The starting design is a nanobody modelled against the DNA-binding domain of an excisionase-family protein from Brevibacterium. Its structures and binding outcomes, like those of every mutant below, are computed rather than measured.

Target sequence: MSDSPMRPRAYSTTDAAKYLGISRHTLEAWRVQGRGPAYRRLGTGHAARAMYLVEDLDSWIDSLETVGGGR

Starting design: QVQLVESGGGLVQAGGTLKLSCAASGSDVSFVKRAWYRQAPGKQRELVASILPLGGTTYADSVKGRFTISKDNAENTLYLRMNSLKPEDTAVYYCKALRLNDDGPYAYWGQGTQVTVSS

A model of the two together, with the target as the first chain:
Amino acid sequence: MSDSPMRPRAYSTTDAAKYLGISRHTLEAWRVQGRGPAYRRLGTGHAARAMYLVEDLDSWIDSLETVGGGR
Amino acid sequence: QVQLVESGGGLVQAGGTLKLSCAASGSDVSFVKRAWYRQAPGKQRELVASILPLGGTTYADSVKGRFTISKDNAENTLYLRMNSLKPEDTAVYYCKALRLNDDGPYAYWGQGTQVTVSS
Repeated sequence: MSDSPMRPRAYSTTDAAKYLGISRHTLEAWRVQGRGPAYRRLGTGHAARAMYLVEDLDSWIDSLETVGGGR
Repeated sequence: QVQLVESGGGLVQAGGTLKLSCAASGSDVSFVKRAWYRQAPGKQRELVASILPLGGTTYADSVKGRFTISKDNAENTLYLRMNSLKPEDTAVYYCKALRLNDDGPYAYWGQGTQVTVSS
């Protein structure tokens, strides 16, 4: 099941970047720019960390189909 | 850089089975989504099936229960197993791979393989 503690349903920025096939720096830049997948902040204040739910990553990937790209 | 090459198409009688393959050539490349599309004469290209990196799949209603998409990451190969083929499945089948790089999304398409289903 997708909710098992041993199977992550949420990724750190680093693991989300690996899932997407991009660098962590790129994903962080997208956050600053207001682009990319939805994410959650975990924690409070200056210690908050970005976490990405797998379903939000997948939904964002699906939204890219209609835009399409070329070479 | 990345090339996609489909194979496995051909002529088959209704009720038959075909398995399409799409080999991706190039270096170690991760795709965020892989898909099969088809285009029948005079129609727009339509999605047949797609698969996400952790194995989540989507199918067009017209093929559910008959077609199965799968992948072999070690060989960079995408498959479409087509059972219970019908004349309306006749089309050119294309594989698509979506790669996400630092500049945004990038789609690669194969040249297509013809599938013809005779009644």

Numbering runs sequentially along each chain and follows no antibody scheme. The nanobody sits on a largely helical surface. In CDR1, V32 rests on target L20 and I61, while K33 lies against target I61 and E65 and forms salt bridges with D62 and E65. In CDR2, L52 meets target D58, and P53 and L54 lean on target Y19. CDR3 places L100 among target L20, W30 and W60, with D102 hydrogen-bonded to target T26, L98 and P105 on target L64, and Y106 on target R71. This design is the first reference, and each mutant is made from and compared with the best design so far.

## Mutant 1: P53V/L100G/D102Y

Versus the reference, P53V/L100G/D102Y is predicted to be much the weaker binder. It has no reliable pose, so its contacts are unknown. Glycine removes the side chain lying among target L20, W30 and W60, tyrosine replaces the carboxylate bonded to target T26, and valine replaces the rigid ring on target Y19. Any of these could be costly.

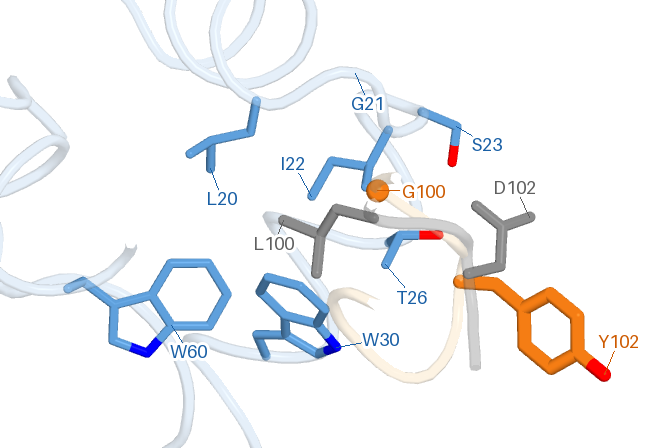
L100G and D102Y near target L20, T26, W30 and W60, with old side chains gray, new ones orange and target residues blue. The close-ups each come from a single predicted structure, whose polar contacts are dashed; only those that persist from model to model count as bonds in the text.

## Mutant 2: K96R/L100F/D102S

Variant K96R/L100F/D102S behaves in prediction as a compromised binder, again without a dependable pose. Binder K96 only grazes target E65, and arginine keeps its charge. Phenylalanine may fit poorly beside the target's tryptophans, and serine may be too short to reach target T26, but the effects cannot be separated.

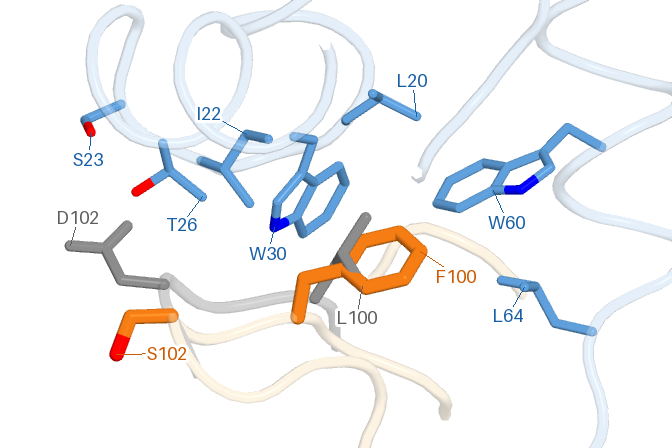
L100F and D102S near target L20, T26, W30 and W60.

## Mutant 3: L52E

If L52E is applied, binding is expected to fall sharply. The original CDR2 leucine lies against target D58. No trustworthy pose emerges for glutamate, but a negative charge facing D58, with target D62 nearby, is likely to be repelled.

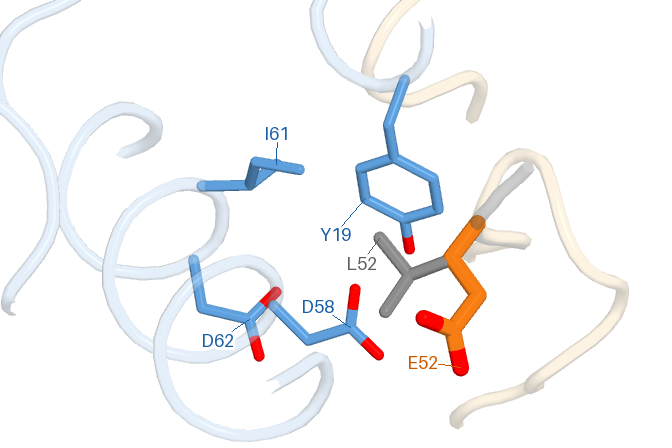
L52E laid onto the reference pose, with target Y19, D58, I61 and D62.

## Mutant 4: V32D/L52I/K96S

For V32D/L52I/K96S, the predicted strength of binding shrinks greatly. The mutant cannot be placed with confidence. Aspartate is a plausible culprit, since it puts a charge where valine covers the nonpolar target residues L20 and I61. The altered branching at binder position 52 and the loss of lysine near target E65 may also contribute.

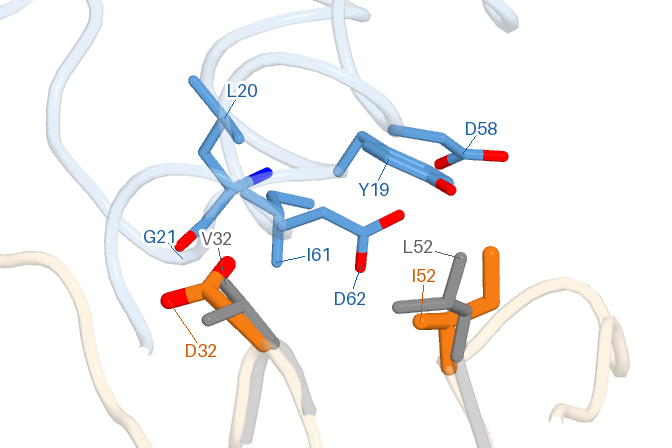
V32D and L52I laid onto the reference pose, with target L20, D58, I61 and D62.

## Mutant 5: L52F

The L52F variant is a keeper, predicted to bind better, and becomes the reference. Where leucine reaches only target D58, phenylalanine also covers I61 and D62. The broad, uncharged ring probably buries more of this helix without repelling its acids. Elsewhere, binder L54 gains target V54 and binder D102 bonds to the backbone of target S23, while binder L98 leaves target L64.

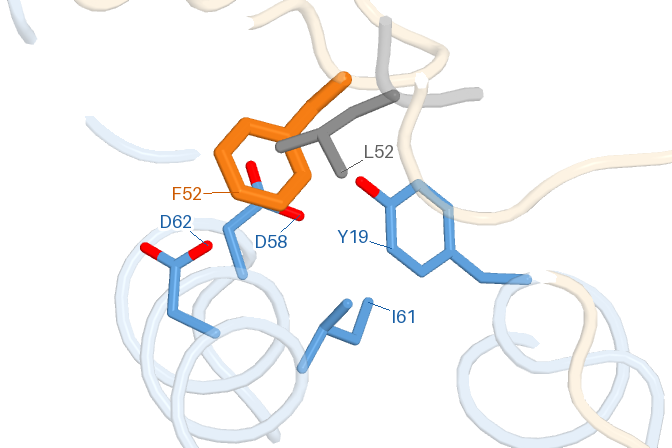
L52F with target Y19, D58, I61 and D62.

## Mutant 6: V32P/K96T

V32P/K96T on the target is a probable impairment, according to the prediction. Proline retains valine's contacts with target L20 and I61. However, binder K96 forms a salt bridge with target E65 in the current reference, and threonine makes no lasting contact. Binder K33 also loses its bridge to E65, and CDR3 trades contacts at target I22 and S23 for others at W30 and R35. Lost charge pairing is a reasonable explanation, although proline may itself disturb CDR1.

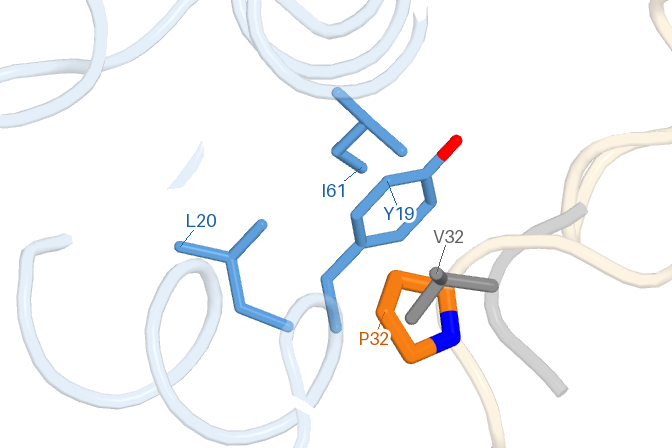
V32P with target Y19, L20 and I61.

## Mutant 7: K33Y/D102M

Versus the reference, K33Y/D102M is expected to bind far more weakly. No convincing pose is found. Tyrosine cannot reproduce the lysine's salt bridges to target D62 and E65, and methionine is a poor substitute for an aspartate accepting hydrogen bonds from target S23 and T26. Polar anchors thus disappear on both sides of the site.

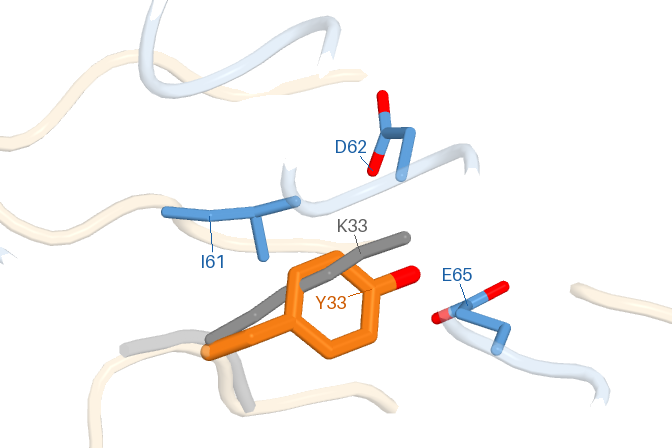
K33Y laid onto the reference pose, with target I61, D62 and E65.

## Mutant 8: P105H

Variant P105H is modelled as an improved binder and becomes the reference. Histidine preserves the CDR3 proline's contact with target L64, adds a hydrogen bond to that residue's backbone and reaches target G70. A ring that can both pack and hydrogen-bond seems well suited to the end of this helix.

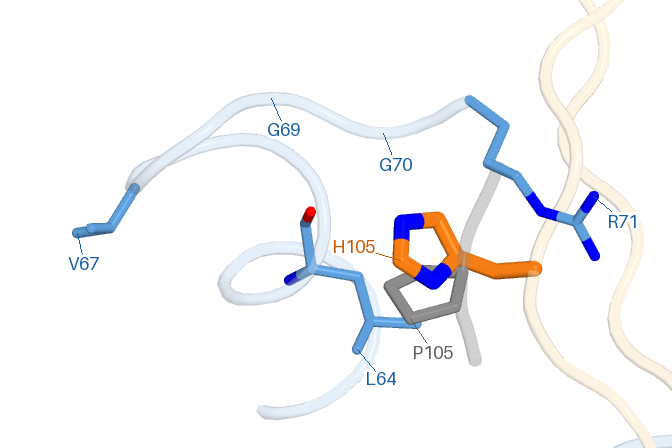
P105H with target L64, V67, G69, G70 and R71.

## Mutant 9: L100A/D102L

If L100A/D102L is applied, predicted binding drops steeply. The pose becomes uncertain. Alanine is probably too small to fill the space leucine occupies against target L20, W60 and L64. Leucine at binder position 102 resembles aspartate in shape, but its side chain cannot hydrogen-bond to target S23 or T26.

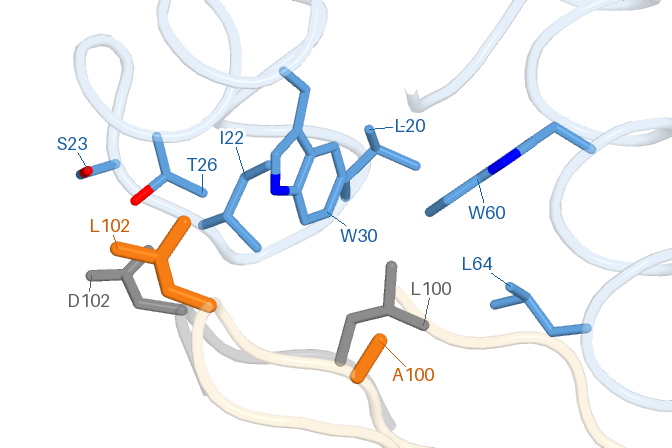
L100A and D102L laid onto the reference pose, with target L20, S23, T26, W60 and L64.

## Mutant 10: D103Y

For D103Y, the computed strength of binding stays about the same, and the reference is retained. Neither residue at this CDR3 position engages the target steadily, which probably explains the tolerance. Binder H105 loses its contact with target G70 at no evident cost.

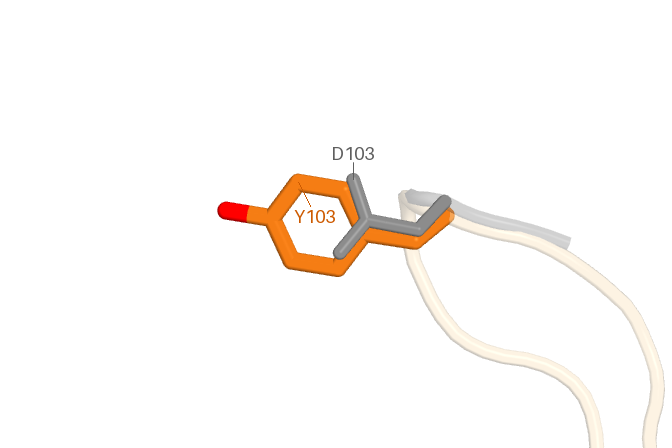
D103Y, with no target residue close enough to be drawn.

## Mutant 11: F52L/G104A/Y106N

The F52L/G104A/Y106N variant is dropped, being predicted to bind far worse. Returning to leucine keeps target D58 but gives up I61, consistent with the earlier benefit of phenylalanine. Binder positions 104 and 106 make no persistent target contact before or after, yet may shape CDR3. Binder D102 exchanges its bond to target S23 for a backbone bond to W30, H105 leaves target G70, and L98 regains target L64. The loss therefore cannot be assigned to the reversion alone.

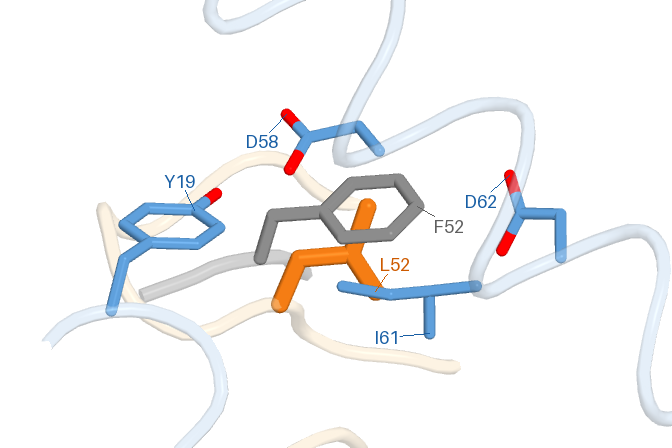
F52L with target Y19, D58, I61 and D62.

## Mutant 12: L100Y/N101T

L100Y/N101T on the target is, by prediction, a severe impairment. No credible pose remains. Tyrosine brings bulk and a hydroxyl to the nonpolar patch of target L20, W60 and L64, whereas binder N101 only brushes target G21 and I22. A poor fit of tyrosine is the simpler explanation, though threonine could alter the loop.

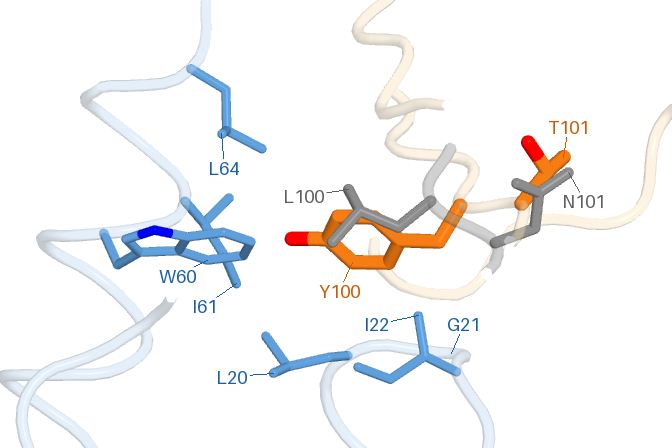
L100Y and N101T near target L20, G21, I22, W60 and L64.

## Mutant 13: Y106I

Versus the reference, Y106I is predicted to be the weaker binder. Neither tyrosine nor isoleucine holds a steady target contact here, so the effect appears indirect. Binder H105 loses its hydrogen bond to target L64 and its contact with G70, while binder D102 loses its bond to the S23 backbone and settles against target T26. Tyrosine may help hold CDR3 in shape.

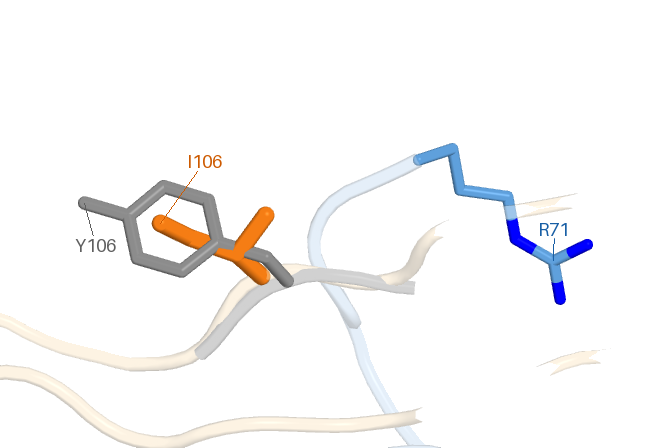
Y106I with target R71.

## Mutant 14: P53K/L100I

Variant P53K/L100I behaves in the model as an improved binder, and both edits are carried forward. In CDR2, lysine still rests on target Y19 and adds a hydrogen bond to its backbone, for which proline has no donor. Isoleucine keeps leucine's contacts with target L20, W60 and L64. The gain comes despite binder H105 losing its bond to target L64 and its contact with G70. The new bond at Y19 is a likely contributor, but neither edit is tested alone.

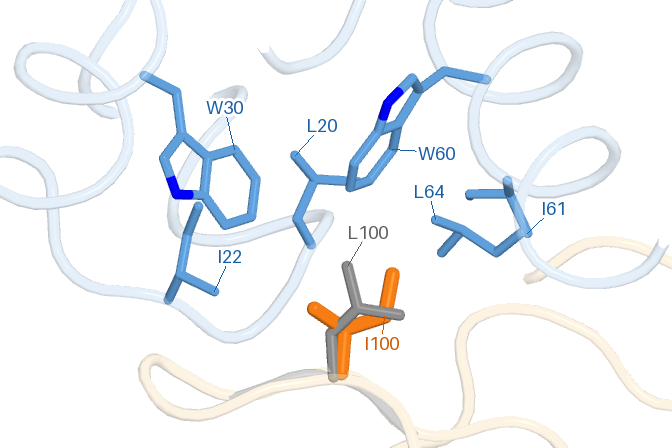
L100I with target L20, W30, W60 and L64.

## Mutant 15: L54S/D103N/A107F

If L54S/D103N/A107F is applied, binding is expected to rise, so this mutant becomes the reference. Serine gives up leucine's contacts with target Y11 and V54, but stays against Y19, forms a backbone hydrogen bond with it and also bonds to target D58. Binder K53 gains a bond to the backbone of target K18. In CDR3, phenylalanine lies against target E65 as binder L98 leaves it, whereas alanine only skims target G70. Position 103 remains out of steady contact. The CDR2 bonds and the new ring are both plausible sources of the gain.

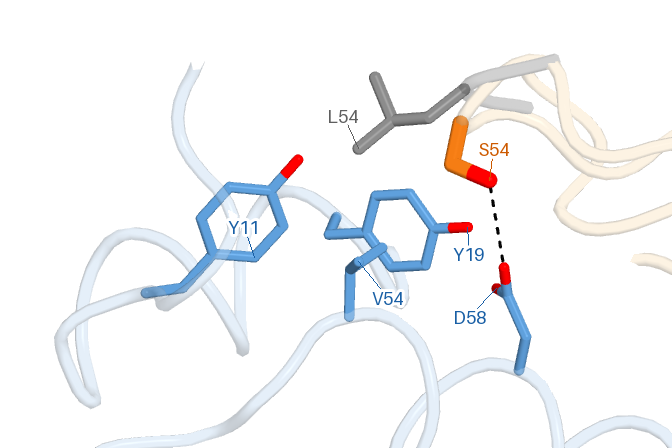
L54S with target Y11, Y19, V54 and D58.

## Mutant 16: K33N

For K33N, the predicted strength of binding declines. The shorter, neutral asparagine loses the salt bridges to target D62 and E65 and makes only glancing contact with I61 and E65. Binder K53 also loses its bond to target K18. This single edit supports the need for a long, positive side chain beside the acidic helix.

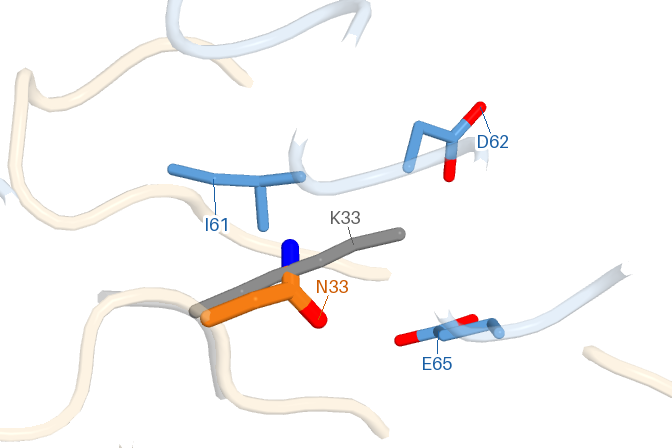
K33N with target I61, D62 and E65.

## Mutant 17: N103E

The N103E variant brings no predicted gain or loss and is not adopted. Asparagine has no stable target contact, and glutamate only fleetingly meets target R71. Despite their opposite charges, an encounter with this terminal arginine is probably too loose to matter.

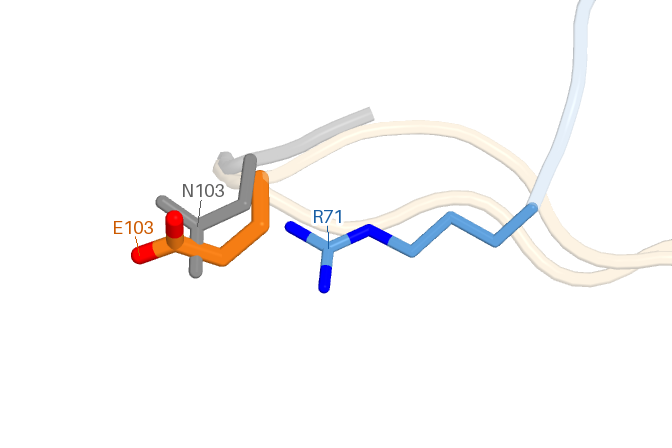
N103E with target R71.

## What the target asks of a binder

The best design is mutant 15, which carries L52F/P53K/L54S/L100I/D103N/P105H/A107F relative to the start. It is predicted to bind far better than the starting design, with a confidently modelled interface.

Final design: QVQLVESGGGLVQAGGTLKLSCAASGSDVSFVKRAWYRQAPGKQRELVASIFKSGGTTYADSVKGRFTISKDNAENTLYLRMNSLKPEDTAVYYCKALRINDNGHYFYWGQGTQVTVSS

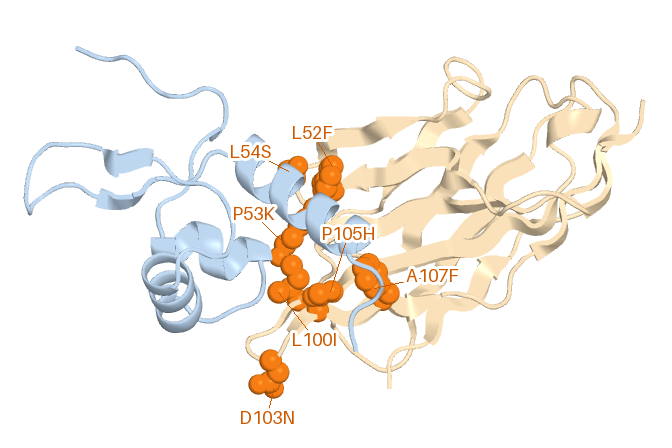
The final complex, with the target pale blue, the binder pale orange and side chains that differ from the start as orange spheres.

The predictions favor a nonpolar center flanked by polar anchors. Binder V32 and a medium-sized aliphatic residue at position 100, leucine or isoleucine, cover target L20, W60, I61 and L64. Mutants with aspartate at 32, or with tiny or aromatic residues at 100, all fare worse, though each carries other edits.

Along the target's acidic helix, the predictions favor phenylalanine at binder position 52 and lysine at 33, both supported by single edits, with binder K96 also pairing with target E65. Placing an acid at 52 or removing the charge at 33 is best avoided. Histidine is preferred to proline at 105, beside target L64, and the best design also sets F107 against target E65.

At the edges, the favored design uses K53 and S54 to hydrogen-bond with target K18, Y19 and D58, and D102 to bond with target S23 and T26. Every mutant lacking D102 is predicted to bind worse, although that substitution is never isolated. Position 103 tolerates varied side chains, whereas Y106 is worth keeping even without a steady target contact, probably because it supports the loop.